Mutating a minibinder against an Attheya septentrionalis helicase-associated domain

The starting design was an 84-residue, three-helix minibinder lying across two helices of its target, a sequence from a helicase-associated domain-containing protein of Attheya septentrionalis.

Target: MTPHNDVAWNHKLAELLAFKEVHGHTNVQRRNGSLGQWVMTQRRQYKMFRQENHTHLNQERINALNNVGFEWQIDKKTIRGWDDRFNELVVFKEGHGHTNVPQKDGPLGRWVSTQRRHYRFFKEGEDSQLTQERMDRLNQLEFEWSLKKSPSPSGSTERSDFQNN

Starting binder: SMSSEEKMKELKKLLESLVKNASKTRKVRKEIEKNPGDKKLEQELEKLSKNIYNIFKSIFEVAGGESSPYIVSLILDILAKASQ

Backbone model:
Amino acid sequence: MTPHNDVAWNHKLAELLAFKEVHGHTNVQRRNGSLGQWVMTQRRQYKMFRQENHTHLNQERINALNNVGFEWQIDKKTIRGWDDRFNELVVFKEGHGHTNVPQKDGPLGRWVSTQRRHYRFFKEGEDSQLTQERMDRLNQLEFEWSLKKSPSPSGSTERSDFQNN
Amino acid sequence: SMSSEEKMKELKKLLESLVKNASKTRKVRKEIEKNPGDKKLEQELEKLSKNIYNIFKSIFEVAGGESSPYIVSLILDILAKASQ
Repeated sequence: MTPHNDVAWNHKLAELLAFKEVHGHTNVQRRNGSLGQWVMTQRRQYKMFRQENHTHLNQERINALNNVGFEWQIDKKTIRGWDDRFNELVVFKEGHGHTNVPQKDGPLGRWVSTQRRHYRFFKEGEDSQLTQERMDRLNQLEFEWSLKKSPSPSGSTERSDFQNN
Repeated sequence: SMSSEEKMKELKKLLESLVKNASKTRKVRKEIEKNPGDKKLEQELEKLSKNIYNIFKSIFEVAGGESSPYIVSLILDILAKASQ
């Protein structure tokens, strides 16, 4: 009656529901252990389902996660706008010869700061929305991952955390 | 091995326990907002999280013939009413 692995899948669903009841949201991070890894797997499986590829998700499981209020995309703004911002950065580099957009210059500068922060998370082994493909594209522009490389005449003013926009 | 009547009886007990634990969780979360970093409150929240997980797991096991979307909707409807 119950398909193979439904028991294990329902146990993880129960864990997600408990997380939601305790924390008030379903935004489980990968660093939150096996539940975080399971959440990322469901998102990957959903992408495969939408592409009509082999996937372990079926409509019943999708409906169950939808009823939970599950967020299929990690950051809709980041995913939708990443290519747009990348193209803006290409234009900036063509005009200025570098990719060090000042944070005060508005959304592009803040986006550049965000990419640096995500790269730090990636290097530290934490969850990051910065994929290898995106890193490769930024590297093709000779993207400056660290601001402290700028010509600083004396002393360094390093901060361990950046302020987010 | 369980009759429909026995399953409904067990499900009723689980839902009542869920409401009690969820209500306490809401109160503990409010207390944490007033006293951020209180380790005793954080430990209580972790205990409640384990209780709620086990209750949800048992609900899925007792209602195993029902679809997961229906079970999720039932759980959330009951929790929403309990928070009113």

Binder helix 2 ran along the target stretch from N10 to V22, and helix 1 met that stretch at V22. Helix 3 reached both this surface and a second target helix bearing E60, N63, A64, N67 and V68. All structures and binding outcomes here were computed, with no experimental measurements behind them. Mutations always refer to the binder.

1. Against the running best, still the starting design, V72K lost heavily on predicted affinity. The valine had nestled among target L13, L17, N67 and V68, and with lysine the complex could not be modelled reliably. A long, charged side chain probably fitted badly in this mostly hydrophobic patch.

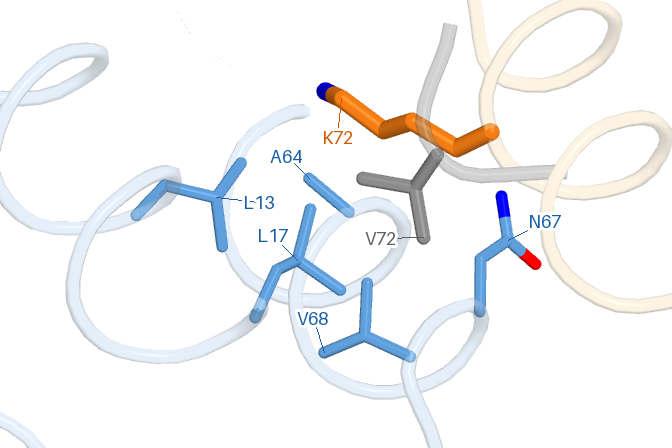
V72K near target L13, L17, N67 and V68, with the old side chain gray, the new one orange and target residues blue. Dashes in these pictures mark polar contacts in a single prediction; the text counts only contacts that most of the models share.

2. The Y53L mutant's predicted affinity stayed about level with the running best. Leucine kept the tyrosine's contacts with target A14 and E15 and added A18, suggesting that the aromatic ring was dispensable. The mutation was not carried forward.

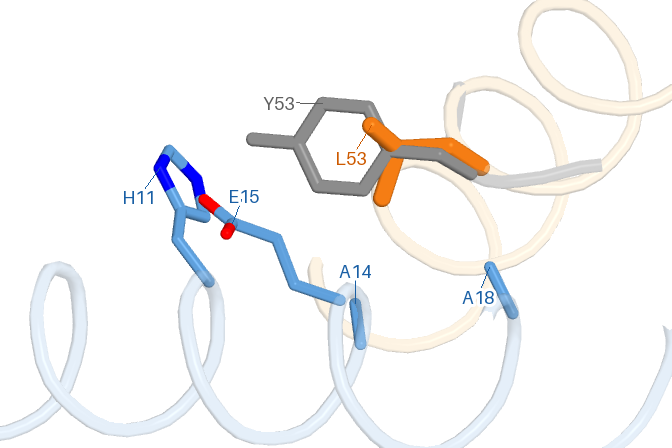
Y53L beside target A14, E15 and A18.

3. Given R29K, S49Y, Y53T and V72E together, expected binding was greatly diminished, and no trustworthy pose emerged. Binder R29 and S49 had faced target V22, while Y53 had covered target A14 and E15. V72E put a charge where lysine had already fared badly, making it a likely contributor, though it was not tested alone.

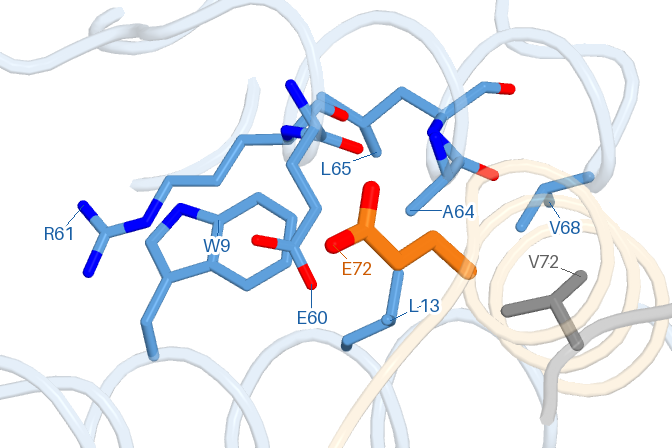
V72E laid onto the earlier design's pose, near target L13, A64 and V68.

4. A22V, when placed in the running best, left predicted binding about where it was. Valine rested against target E21, which alanine had only grazed, and binder F56 reached E21 too. Extra nonpolar contact with this charged residue apparently counted for little, and alanine stayed.

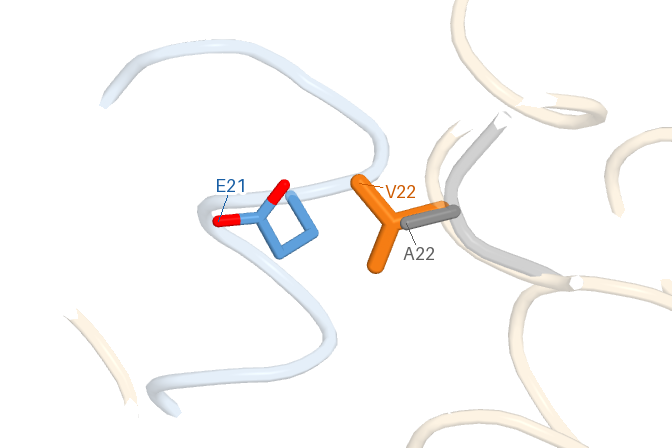
A22V next to target E21.

5. Introducing S49V lowered predicted binding. Serine had brushed target A18 and V22, whereas valine sat more firmly against V22 alone. The contacts did not explain the loss, although valine's branching is often awkward within a helix.

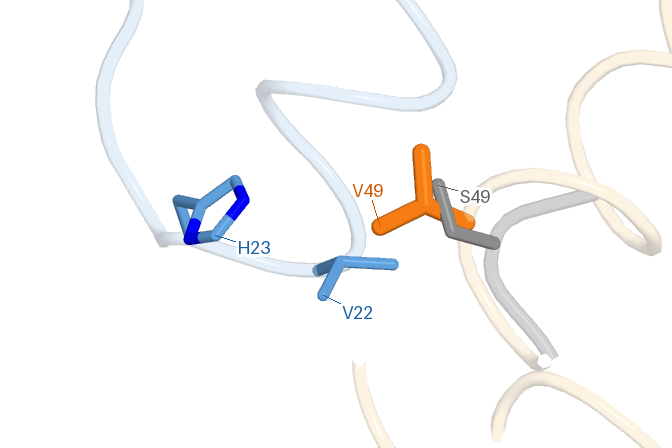
S49V with target V22 and H23.

6. The mutant combining I52V, S68E, V72P and S73A fell far behind the running best on predicted affinity and could not be placed with confidence. Binder I52 had touched target A18, S68 had hydrogen-bonded to target N10 and E60, and S73 to target N67. Proline could have distorted helix 3, and the new glutamate could have repelled target E60, but these effects were not separated.

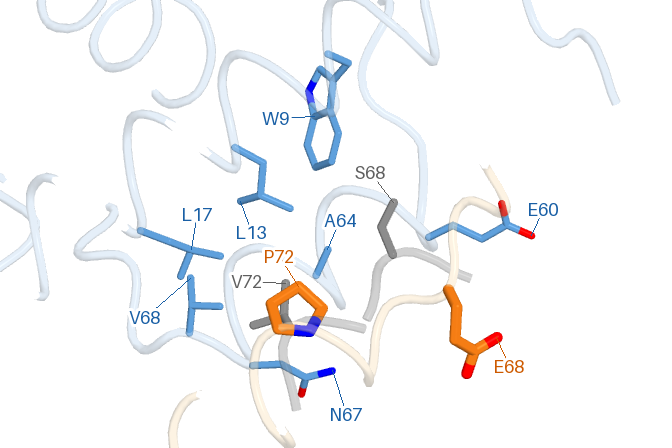
V72P and S68E near target L13, L17, E60 and N67.

7. With A22I, predicted affinity sank below the running best. Isoleucine leaned on target E21 as valine had, but binder V72 lost target L17, and binder S73 lost its hydrogen bond to target N67. The bulkier residue may have shifted the binder enough to loosen helix 3.

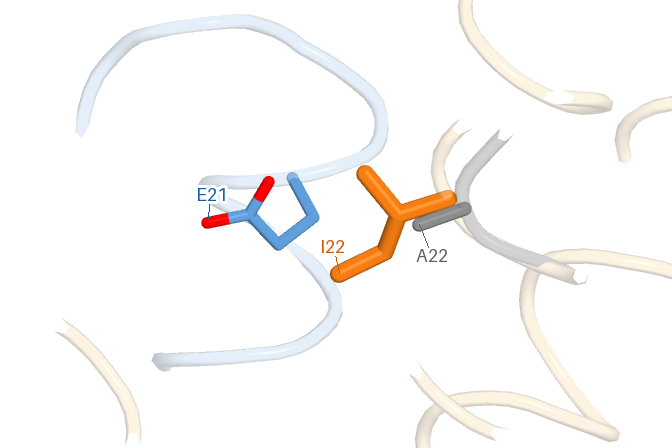
A22I next to target E21.

8. Given S68N, expected binding was diminished. Serine's hydrogen bonds to target N10 and E60 gave way to a faint touch on E60. Binder G65 and S67 picked up target N10 and W9 respectively, but P69 lost target A64, and V72 lost target L13 and L17. Contact gained in the loop apparently did not make up for poorer seating of helix 3.

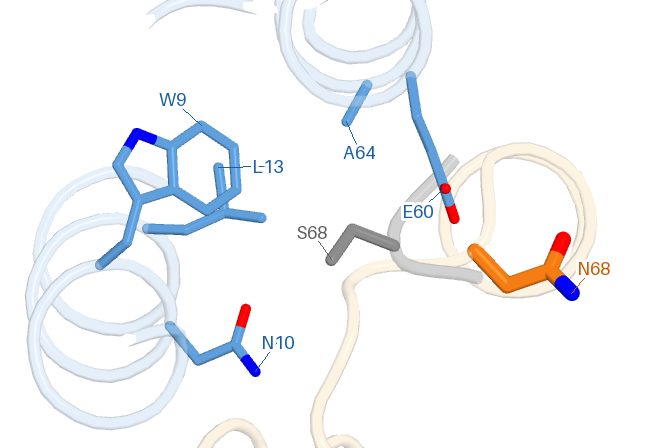
S68N among target W9, N10, L13, E60 and A64.

9. S68V, when placed in the running best, shifted predicted binding favorably and was carried forward. Valine also gave up the serine's hydrogen bonds, lying lightly against target N10, L13, E60 and A64. Binder L76 gained target K20, although V72 lost target L13 and S73 lost its bond to target N67. A compact nonpolar group may have suited this partly hydrophobic spot better than serine or asparagine, but the contacts alone did not account for the gain.

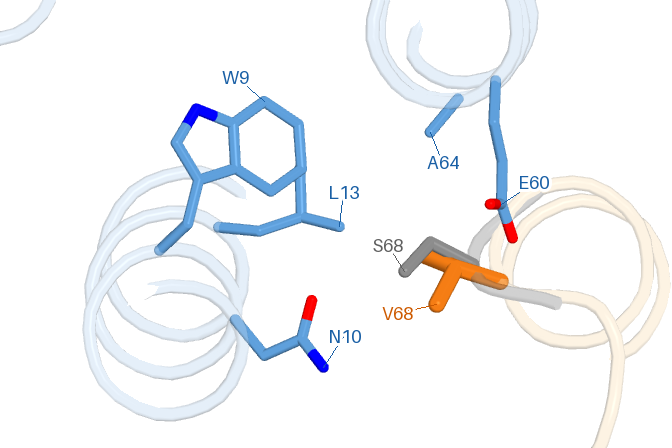
S68V among target N10, L13, E60 and A64.

10. Introducing I52A, F56V, K57H and F60M sharply lowered predicted binding and left no dependable pose. These helix 2 positions had together covered target N10, H11, L13, A14, L17, A18 and E21. Shrinking several side chains at once probably stripped too much hydrophobic contact from the middle of the interface, though no single mutation could be blamed.

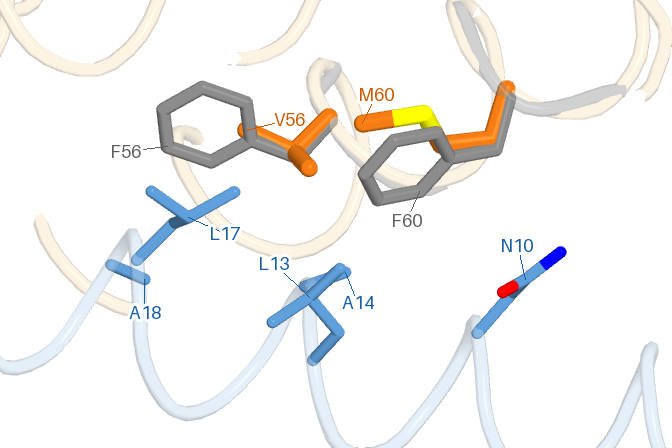
F60M and F56V laid onto the earlier design's pose, facing target L13, A14, L17 and A18.

11. Against the running best, G65M lost on predicted affinity. The loop glycine had made no lasting target contact, and methionine reached target N10, as did binder V68. However, binder P69, V72 and L76 lost target N63, V68 and K20 respectively. The loop may have needed glycine's flexibility to seat helix 3.

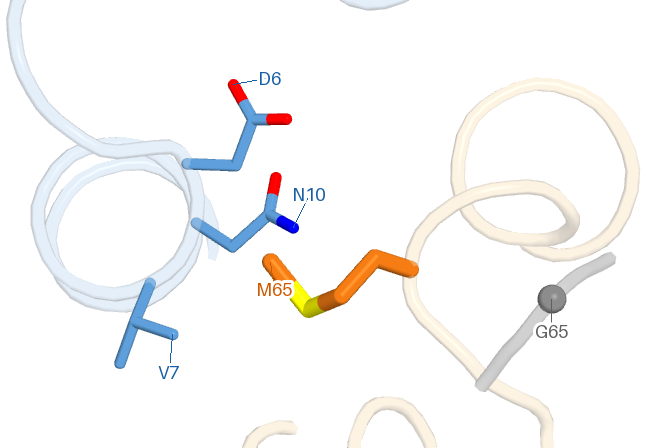
G65M near target D6, V7 and N10, with the old binder laid onto the new pose.

12. The A22S mutant's predicted affinity roughly matched the running best. Serine kept the contact alanine now made with target E21 and added a hydrogen bond, while binder R26 lost its salt bridge to that glutamate. One polar interaction seemed to replace another, and alanine was retained.

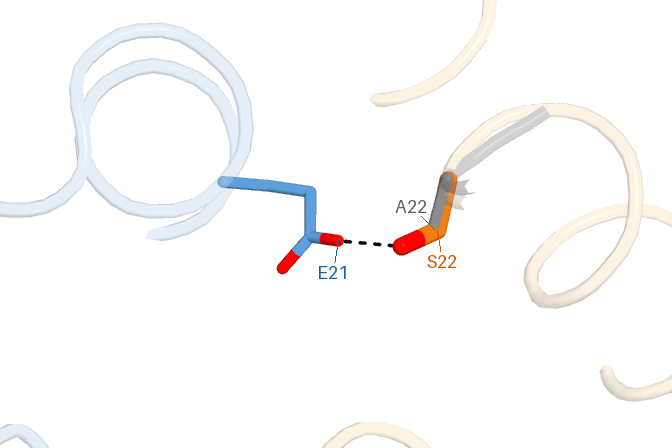
A22S next to target E21.

13. Given Y53V, expected binding was essentially unaltered, so the running best stood. Valine touched target E15 and A18 rather than A14 and E15, and binder I52 lost target E21. As with leucine, a smaller nonpolar residue appeared sufficient here.

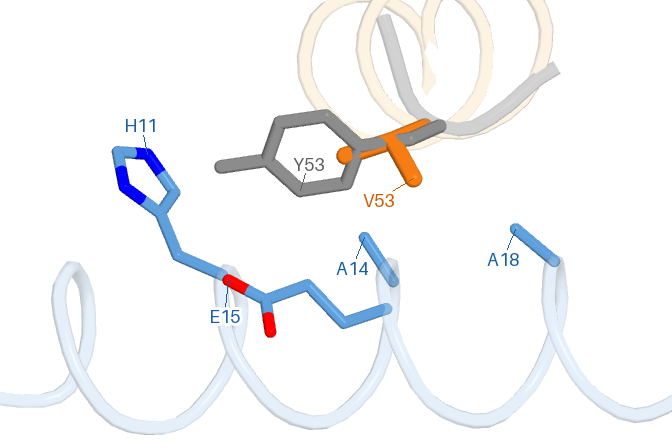
Y53V beside target A14, E15 and A18.

14. R26Q, Y53V, F56L and L76M together shifted predicted binding favorably, and all were carried forward. Glutamine replaced the salt bridge to target E21 with hydrogen bonds to its side chain and backbone. Leucine kept the phenylalanine's contacts with target A14, L17 and A18, and methionine kept the old leucine's with target L17, K20 and V68. Elsewhere, binder T25 gained target E21 as I52 lost it, E61 bonded to target H11, and V72 traded target L17 for L13. Y53V alone had been neutral, so the gain probably involved the other mutations, perhaps through a closer overall fit.

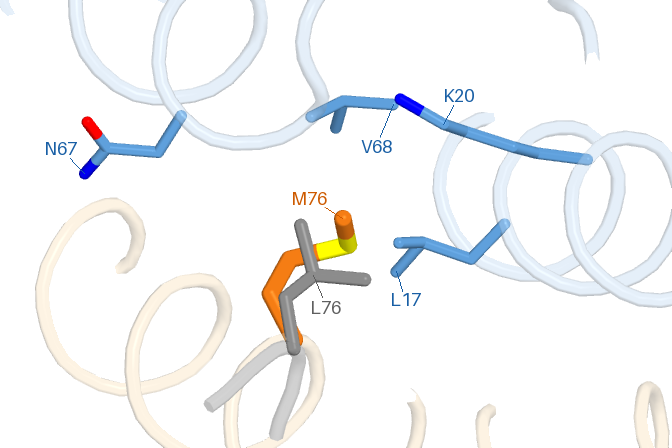
L76M against target L17, K20, N67 and V68.

15. Introducing Q26H, K30R, V62T and S73A left predicted binding about the same, and none was kept. Histidine still hydrogen-bonded to target E21, though not to its backbone. Binder positions 30 and 62 made no steady target contact before or after, and alanine at 73 only skimmed target N67, as serine had.

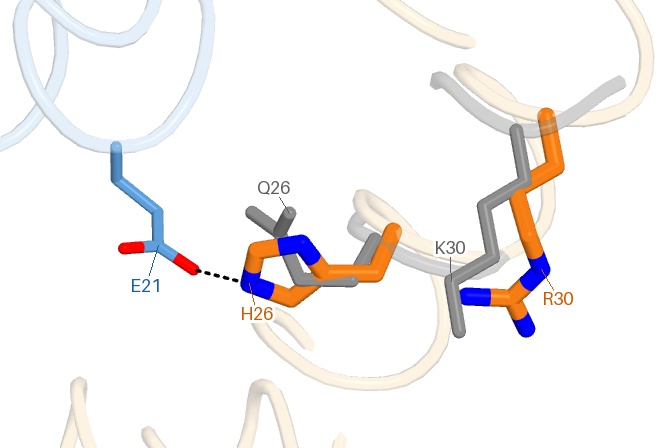
Q26H and K30R, with target E21.

16. Against the running best, the mutant with L45V, V68I, V72A and M76I lost on predicted affinity. Binder positions 45 and 76 kept their partners, and I68 remained only lightly engaged. Alanine at 72 merely grazed target A64 and V68, where valine had sat against L13, N67 and V68. Binder S73 gained target N67, but L56 lost target A18 and F60 lost target L17. An underfilled hydrophobic patch was a plausible cause, though V72A was not isolated.

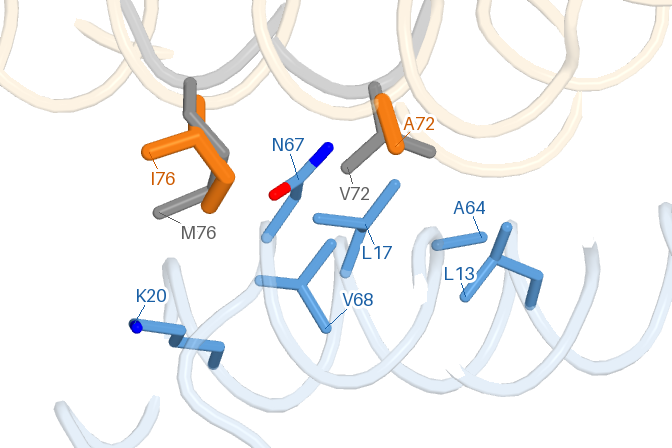
M76I and V72A facing target L13, L17, K20, N67 and V68.

17. With R29T, S49N, E61D and P69A, predicted affinity sank far below the running best, and the pose became uncertain. Binder R29 had hydrogen-bonded to the backbone of target E21 and V22, S49 had brushed target A18 and V22, and E61 had bonded to target H11. P69 had lain against target E60, N63 and A64. Threonine and aspartate may have been too short to preserve the bonds, but the cause was unresolved.

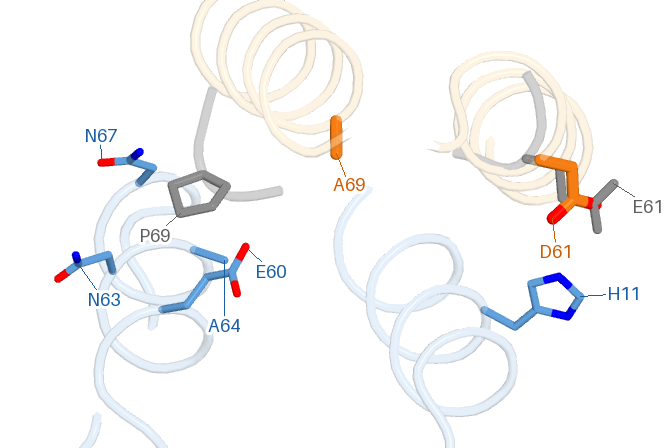
P69A and E61D laid onto the earlier design's pose, near target H11, E60, N63, A64 and N67.

18. Given S23K, Q26R, R29K and P69A, expected binding was little changed, and the running best stayed. Binder position 23 remained off the interface, R26 restored the salt bridge to target E21, and K29 kept a bond to target V22's backbone. Alanine at 69 touched target N63 and A64 and made backbone hydrogen bonds to E60 and N67. Binder S67 and V68 gained target E60, V68 also settled against target A64, and T25 lost target E21. This suggested that P69A alone had not caused the previous mutant's collapse.

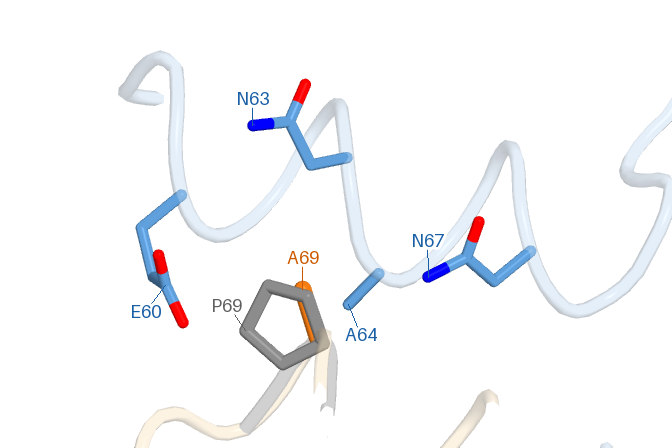
P69A beside target E60, N63, A64 and N67.

The best design overall was mutant 14, carrying R26Q, Y53V, F56L, S68V and L76M. Its interface was modelled with confidence, and its predicted binding was far better than the starting design's.

Final binder: SMSSEEKMKELKKLLESLVKNASKTQKVRKEIEKNPGDKKLEQELEKLSKNIVNILKSIFEVAGGESVPYIVSLIMDILAKASQ

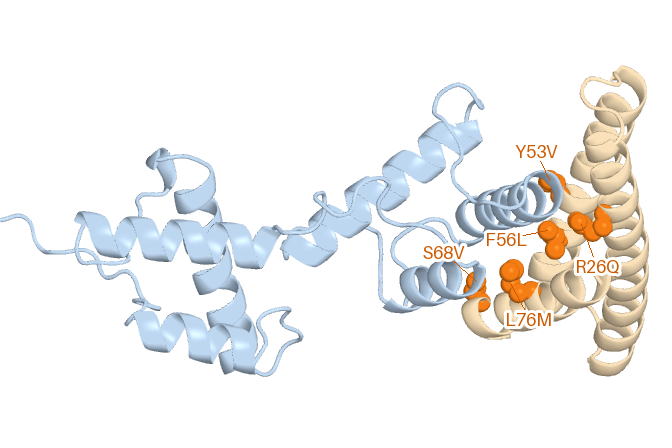
The whole final complex, with the target pale blue, the binder pale orange and side chains that differ from the start as orange spheres.

Overall, the predictions favored hydrophobic cover over target L13, A14, L17, A18 and V68, supplied by binder I52, L56, F60, V72, I75 and M76. Valine at 72 seemed especially important, since every mutant that replaced it did worse. Binder position 53 accepted tyrosine, leucine or valine, position 68 did best with valine, and position 69 took proline or, alongside other mutations, alanine.

Around this core, the favored designs had a hydrogen-bond donor at binder position 26 for target E21, a long basic residue at 29 for the backbone of target V22, and glutamate at 61 for target H11. The predictions argued against charge at binder position 72, trimming the helix 2 face all at once, and adding bulk with isoleucine at 22, valine at 49 or methionine at 65.